Point mutations in a nanobody designed against a bacterial PemK-like protein

The nanobody covers a surface of the PemK-like protein where a helix bearing acidic and aliphatic side chains meets neighbouring strands and loops. The structures and binding outcomes described here are all computed, and none is measured.

Target sequence: MGPPAIGDVVLIPFPYSDLSQAKRRPALVIADVGMGDFVLCQITSRSYADRLAISLSESDFAEGGLKRESFVRIGKLFTANFSIISGVAGRLSRVKMSEVLDVLVDILRAGGLER

Starting nanobody sequence: QVQLVESGGALVQPGGSLRLSCAASGFNVNILTARWYRQAPGKEREWVAAIVWVNGGTTYEDSVKGRFTISRDDARNTVYLQMNSLKPEDTAVYYCAAFPGYGPGLNPREAGRYHWGQGTQVTVSS

Predicted complex (target, then binder):
Amino acid sequence: MGPPAIGDVVLIPFPYSDLSQAKRRPALVIADVGMGDFVLCQITSRSYADRLAISLSESDFAEGGLKRESFVRIGKLFTANFSIISGVAGRLSRVKMSEVLDVLVDILRAGGLER
Amino acid sequence: QVQLVESGGALVQPGGSLRLSCAASGFNVNILTARWYRQAPGKEREWVAAIVWVNGGTTYEDSVKGRFTISRDDARNTVYLQMNSLKPEDTAVYYCAAFPGYGPGLNPREAGRYHWGQGTQVTVSS
Repeated sequence: MGPPAIGDVVLIPFPYSDLSQAKRRPALVIADVGMGDFVLCQITSRSYADRLAISLSESDFAEGGLKRESFVRIGKLFTANFSIISGVAGRLSRVKMSEVLDVLVDILRAGGLER
Repeated sequence: QVQLVESGGALVQPGGSLRLSCAASGFNVNILTARWYRQAPGKEREWVAAIVWVNGGTTYEDSVKGRFTISRDDARNTVYLQMNSLKPEDTAVYYCAAFPGYGPGLNPREAGRYHWGQGTQVTVSS
């Protein structure tokens, strides 16, 4: 499987917090950072404790989708090499992706270290 | 249904001050970010300022830094733009936009996308 496109919703092995198990979880591809590495956001069907969750609806997908009500966890960024991606569940529309990026940029810029 | 209503636009003299308000209503609103945009006649809509709701952090477009202040009132789900030292080039229709996030009872079609107000006119002229 080749590298994902920005805006793809991919399936990645992601261990539980105890690291005893790994299940495939959806993640949103945010940026290509070179050498096959990408920045991603975690996607979950459970976000009741995450104030930075962005809701996804069926109309937000240009292709494919997810079976359950899902949320992009904009505060759960991580990097991964594309080689661990085990599938593509879909791709967000250009409009939705642009909005997600705008929210992310606001959070990152406003979270500076200045005191 | 989520609604954003801007108010406070007026005609002011150069050097004057004005405070814009943007009230969000229509449901339990968990705002992630809010932004002010402006559109001058014959120009594209441009971003002016943003506020992150969870921590109150702000960012500004360079031409308004030090003159404009975006703020929020959590209790009223209202975003403000305090505009000081106004210049003729600040003349525009000002739009507020808010991005609701997760919220119990929120329609998924209304959460997770920007909602826009109708705009309020600011005119800076002597």

Numbering is sequential along each chain and follows no antibody scheme. In the starting model, binder Arg35 forms salt bridges with Asp102 and Asp106 of the target helix, along which binder Thr33, Val52, Thr59 and Tyr114 also lie. Binder Leu32 and Phe99 sit between this helix and the adjacent segment, while binder Tyr102 meets target Tyr48 and Phe71. Each mutant is made from and compared with the baseline, the best design so far, which is initially the starting nanobody.

R113S shortens a CDR3 arginine that only grazes target Lys96 and Glu99. Predicted affinity is essentially unchanged. The serine keeps a marginal contact with Glu99, suggesting that the arginine contributes little here. The mutation is not carried forward.

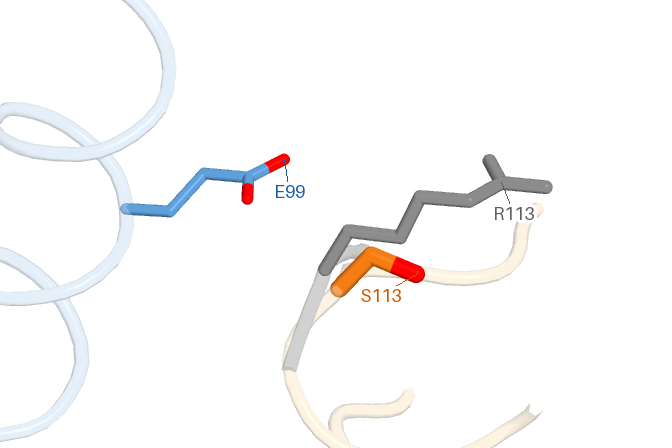
R113S beside target Glu99, with the old side chain in gray, the new one in orange and the target in blue. These views use one predicted model apiece and draw its polar contacts as dashes; the text follows the consensus of the predictions, so the two can differ.

Y114T replaces the CDR3 tyrosine that rests against target Glu99 and Asp102. Predicted affinity decreases sharply, and the mutant cannot be placed reliably on the target. The short, branched threonine probably lacks the reach to cover this part of the helix.

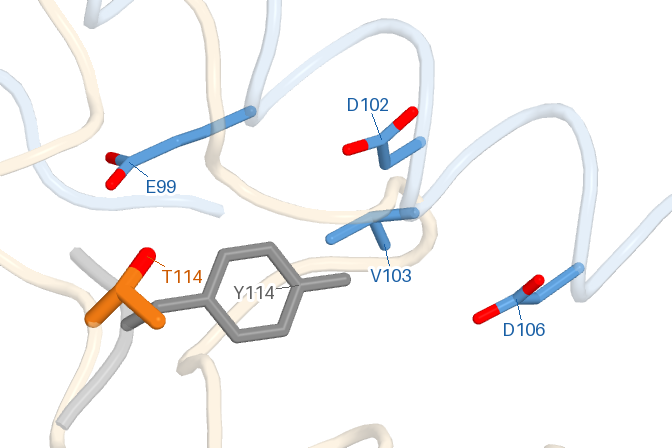
Y114T laid onto the baseline pose, with target Glu99, Asp102, Val103 and Asp106.

A111F puts an aromatic ring at a CDR3 position where alanine lightly brushes target Ser55. The mutant underperforms in silico. Its binding geometry is uncertain, but a plausible cause is that the loop lies too close to the target strand to accommodate the ring.

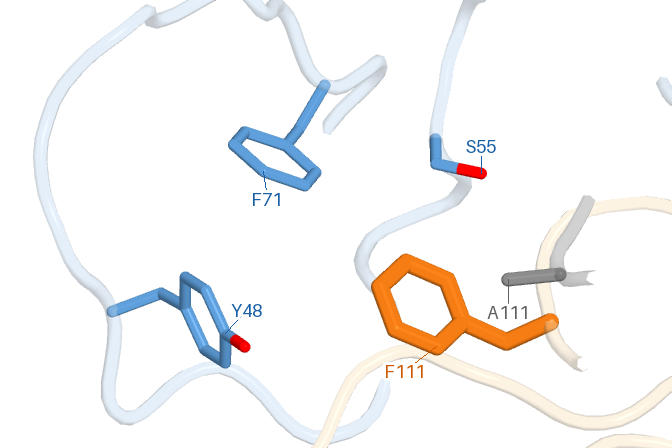
A111F with target Tyr48, Ser55 and Phe71.

F99M alters the CDR3 phenylalanine seated against target Ile54, Glu99 and Val103. This is predicted to diminish binding, and no dependable complex emerges. Methionine is also hydrophobic, but its flexible chain may fill the space between strand and helix less well than a rigid ring.

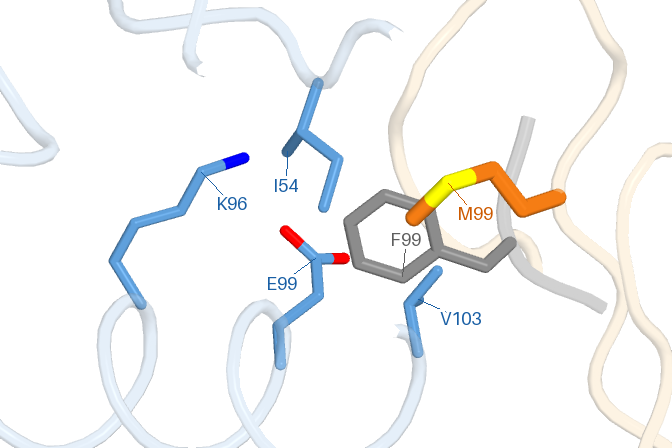
F99M with target Ile54, Lys96, Glu99 and Val103.

R113H returns to the arginine at the fringe of target Lys96 and Glu99. The mutation is predicted to be tolerated, without a clear gain, so the baseline stays. Histidine skims the same residues, consistent with a peripheral position where side-chain identity matters little.

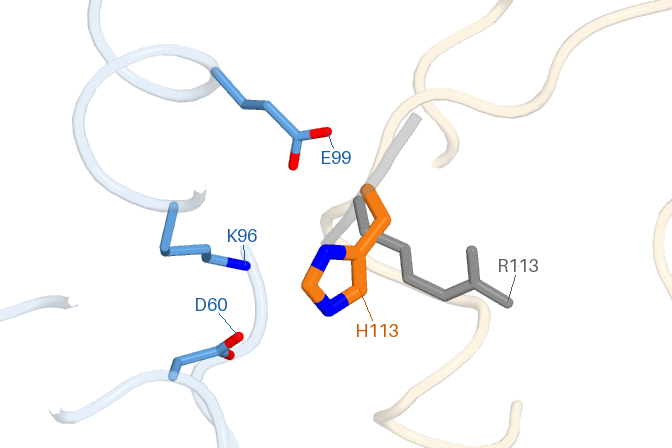
R113H with target Asp60, Lys96 and Glu99.

L32I moves the branch point of a CDR1 side chain that contacts target Leu52 and Val103. Predicted affinity increases, and this mutant becomes the baseline. Isoleucine has the same partners, so the contacts alone do not explain the gain. Branching nearer the backbone may fit this hydrophobic patch better or steady the loop.

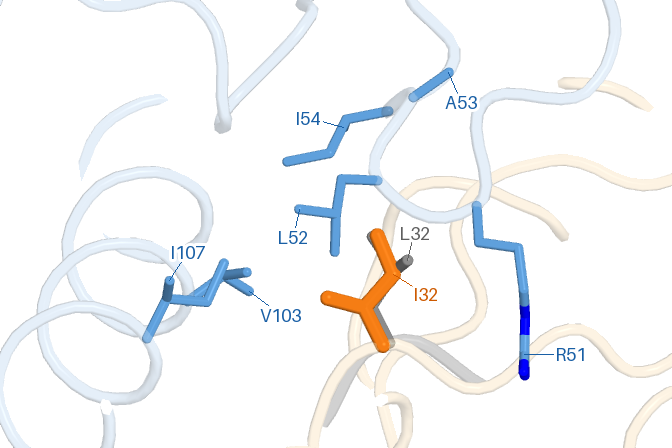
L32I with target Arg51 through Ile54, Val103 and Ile107.

I32Y exchanges the new isoleucine, lying against target Leu52 and Val103, for tyrosine. Predicted affinity is much lower, and the modelled placement becomes unreliable. A site that accepts leucine and isoleucine may be too confined for a large ring with a polar tip.

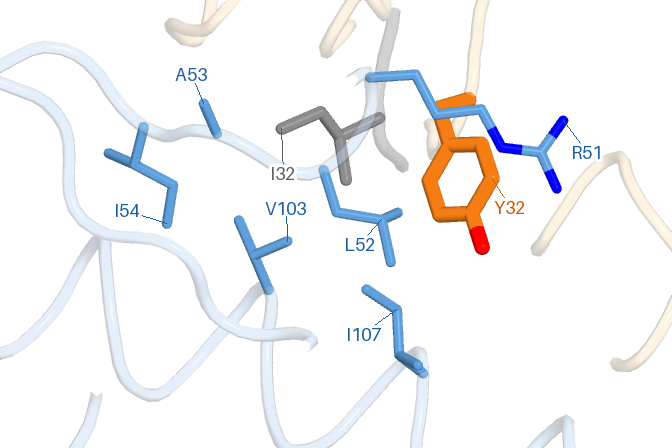
I32Y with target Arg51 through Ile54, Val103 and Ile107.

I32K introduces lysine where the same isoleucine meets target Leu52 and Val103. The mutation is predicted to be severely damaging and yields no convincing bound arrangement. Placing a charge against these nonpolar residues would likely cost hydration without offering a compensating interaction.

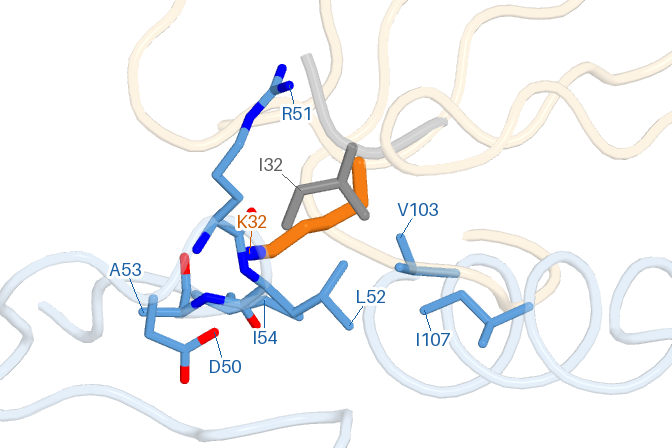
I32K laid onto the baseline pose, with target Asp50 through Ile54, Val103 and Ile107.

G101P changes a CDR3 glycine whose backbone hydrogen-bonds with target Ser55, including to its main chain. Predicted affinity decreases greatly. Proline loses these bonds and only skirts target Arg51 and Ala53, although the backbone of binder Ala111 gains a hydrogen bond to Ser55. With no amide hydrogen and restricted backbone angles, proline is probably unable to pair with the strand as glycine does.

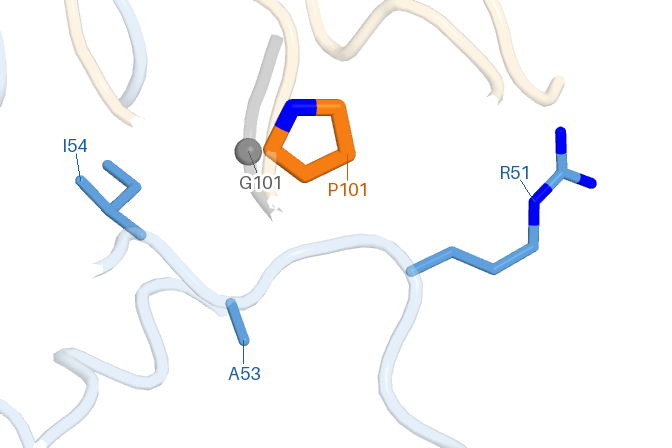
G101P with target Arg51, Ala53 and Ile54.

T33L substitutes leucine for the CDR1 threonine that, in this baseline, leans on target Asp106. The mutant underperforms by a wide margin in silico, and its position on the target is unresolved. A larger, wholly nonpolar side chain may crowd the helix and shield the aspartate from water.

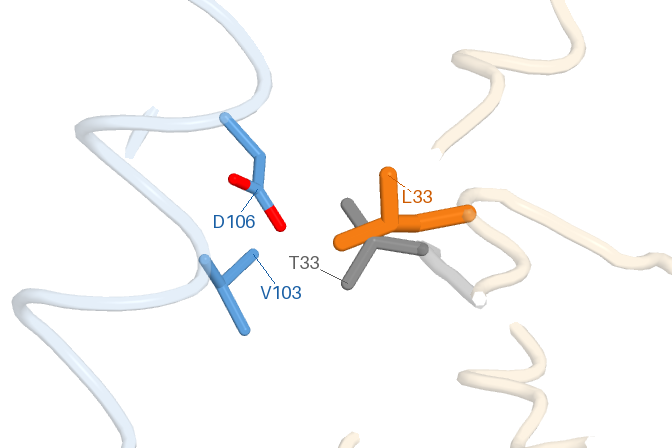
T33L with target Val103 and Asp106.

Y102F removes the hydroxyl from a CDR3 tyrosine that now contacts target Ser47 and Phe71 and shares a main-chain hydrogen bond with target Ala53. Predicted affinity is far lower. Phenylalanine retains all of these contacts, which leaves the loss unexplained, though a polar role for the hydroxyl near Ser47 is possible.

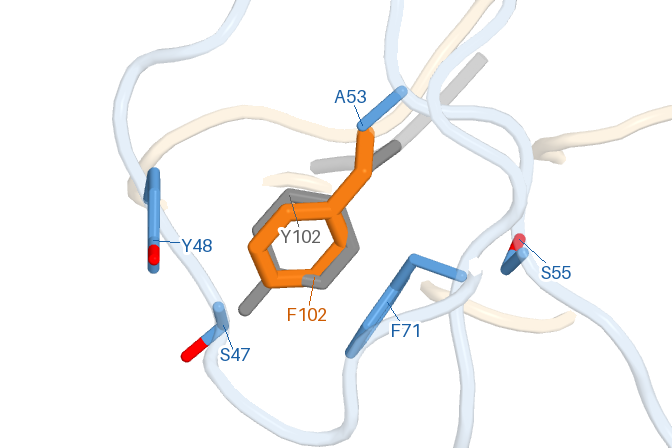
Y102F with target Ser47, Tyr48, Ala53, Ser55 and Phe71.

Y114D places aspartate where tyrosine covers target Glu99 and Asp102. This is predicted to diminish binding strongly. The aspartate makes no persistent contact, and binder Tyr102 loses both its packing against target Ser47 and its backbone bond to Ala53. Short reach and repulsion from the acidic helix probably combine to unsettle CDR3.

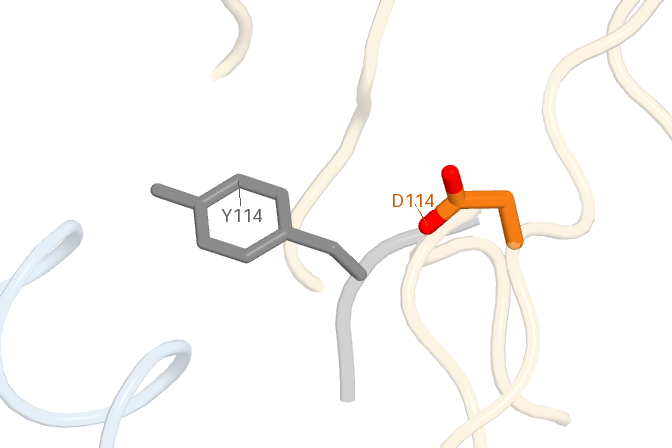
Y114D with the baseline binder laid onto the new pose and no target residue near enough to be drawn.

T33Y installs tyrosine in place of the threonine next to target Asp106. A large decrease in predicted affinity follows, with no trustworthy model of the complex. Since tyrosine offers a hydroxyl yet fares poorly, as leucine does, excess bulk is the likeliest shared cause.

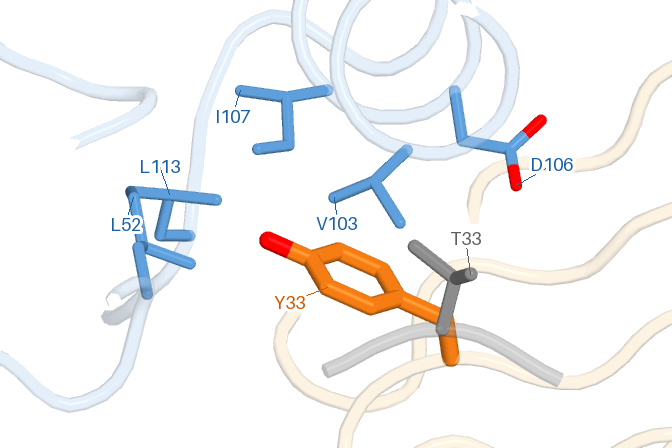
T33Y with target Leu52, Val103, Asp106, Ile107 and Leu113.

N30D converts a CDR1 asparagine that hydrogen-bonds to both the backbone and the side chain of target Arg51. The mutation is predicted to be highly damaging. A salt bridge with Arg51 replaces those bonds, and the interface shifts. Binder Ile32 trades target Val103 for Arg51, binder Val52 leaves target Ile107, binder Tyr102 touches target Ala53 without its backbone bond, and binder Tyr37 gains a hydrogen bond to target Asp102. The asparagine amide, which can donate a hydrogen bond where a carboxylate cannot, may hold CDR1 in register.

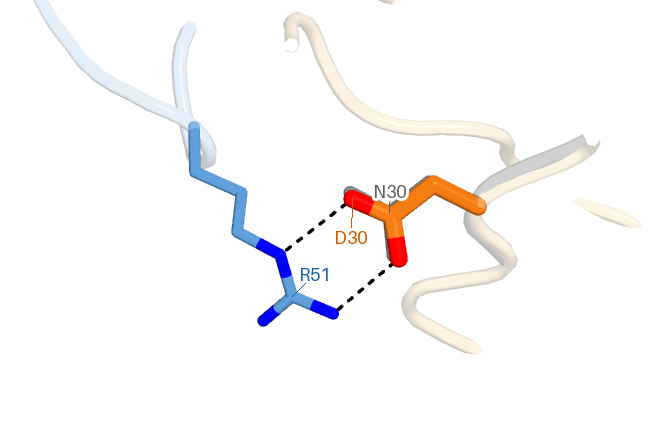
N30D and target Arg51, with the baseline binder laid onto the new pose.

Y114E swaps the tyrosine lying on target Glu99 and Asp102 for glutamate. In silico, the mutant underperforms heavily. Glutamate makes only glancing contact with Glu99, and a new salt bridge between binder Arg113 and target Asp60 does not compensate. That a longer acid also fares badly points to charge repulsion.

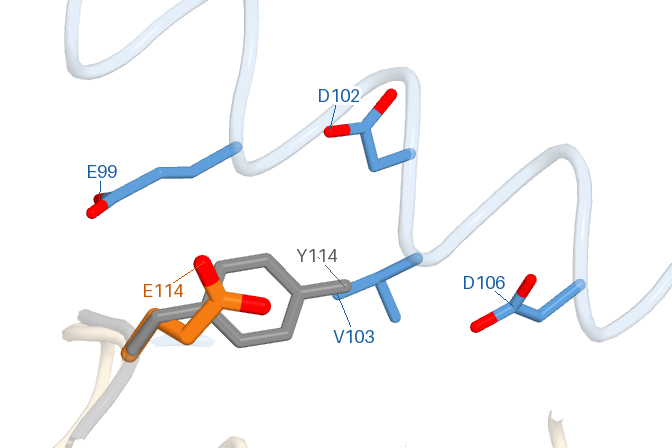
Y114E with target Glu99, Asp102, Val103 and Asp106.

Y114R replaces the same tyrosine, against target Glu99 and Asp102, with arginine. Predicted affinity is higher, and the mutant becomes the baseline. Arg114 forms a salt bridge with target Asp102, hydrogen-bonds to Ser98, and lies along Glu99, to which its backbone also hydrogen-bonds. Elsewhere, binder Pro108 gains contact with target Phe71, and binder Ala111 pairs backbones with target Ser55. Binder Ile32 and Phe99 lose contact with target Val103 and Ile54, respectively, and binder Tyr102 loses its backbone bond to target Ala53. A long, positive side chain on the acidic helix appears to outweigh these losses.

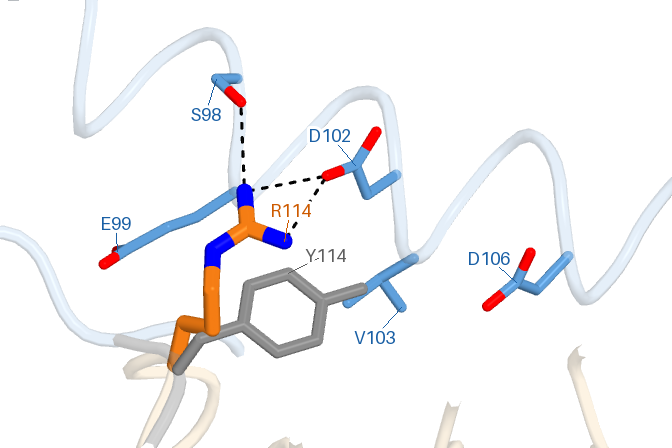
Y114R with target Ser98, Glu99, Asp102, Val103 and Asp106.

The best design overall carries L32I and Y114R. Its predicted affinity is much higher than that of the starting nanobody, and its interface is modelled with moderate confidence.

Final nanobody sequence: QVQLVESGGALVQPGGSLRLSCAASGFNVNIITARWYRQAPGKEREWVAAIVWVNGGTTYEDSVKGRFTISRDDARNTVYLQMNSLKPEDTAVYYCAAFPGYGPGLNPREAGRRHWGQGTQVTVSS

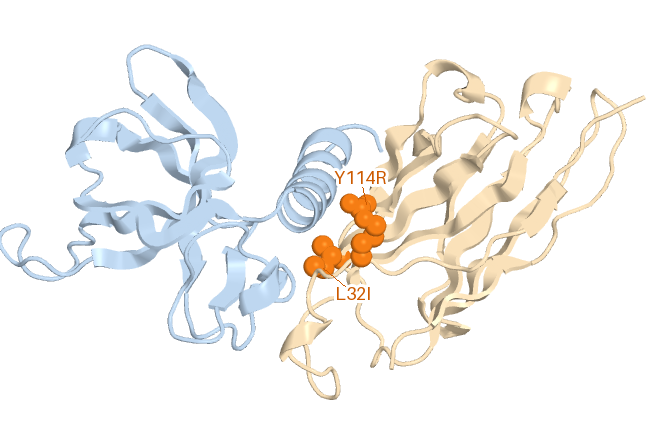
The final complex, with the target in pale blue, the binder in pale orange and the side chains from L32I and Y114R as orange spheres.

The predictions favor a binder that meets the acidic helix with long, positive side chains: Arg114 at target Ser98, Glu99 and Asp102, alongside Arg35 at target Asp102 and Asp106. Binder Val52 and Thr59 cover the helix further along, although they, like Arg35, are untested by mutation. At the neighbouring hydrophobic patch, the preferred binder residues are isoleucine at 32 and phenylalanine at 99. Polar detail also appears to matter, favoring asparagine at 30, glycine at 101, threonine at 33 and tyrosine at 102. In the final model, the last two hydrogen-bond to target Asp106 and Ser47, respectively.

Binder position 113 tolerates both replacements tried. The predictions argue against short or acidic residues at 114, aromatic bulk or a positive charge at 32, larger side chains at 33 or 111, aspartate at 30, methionine at 99, proline at 101 and loss of the hydroxyl at 102.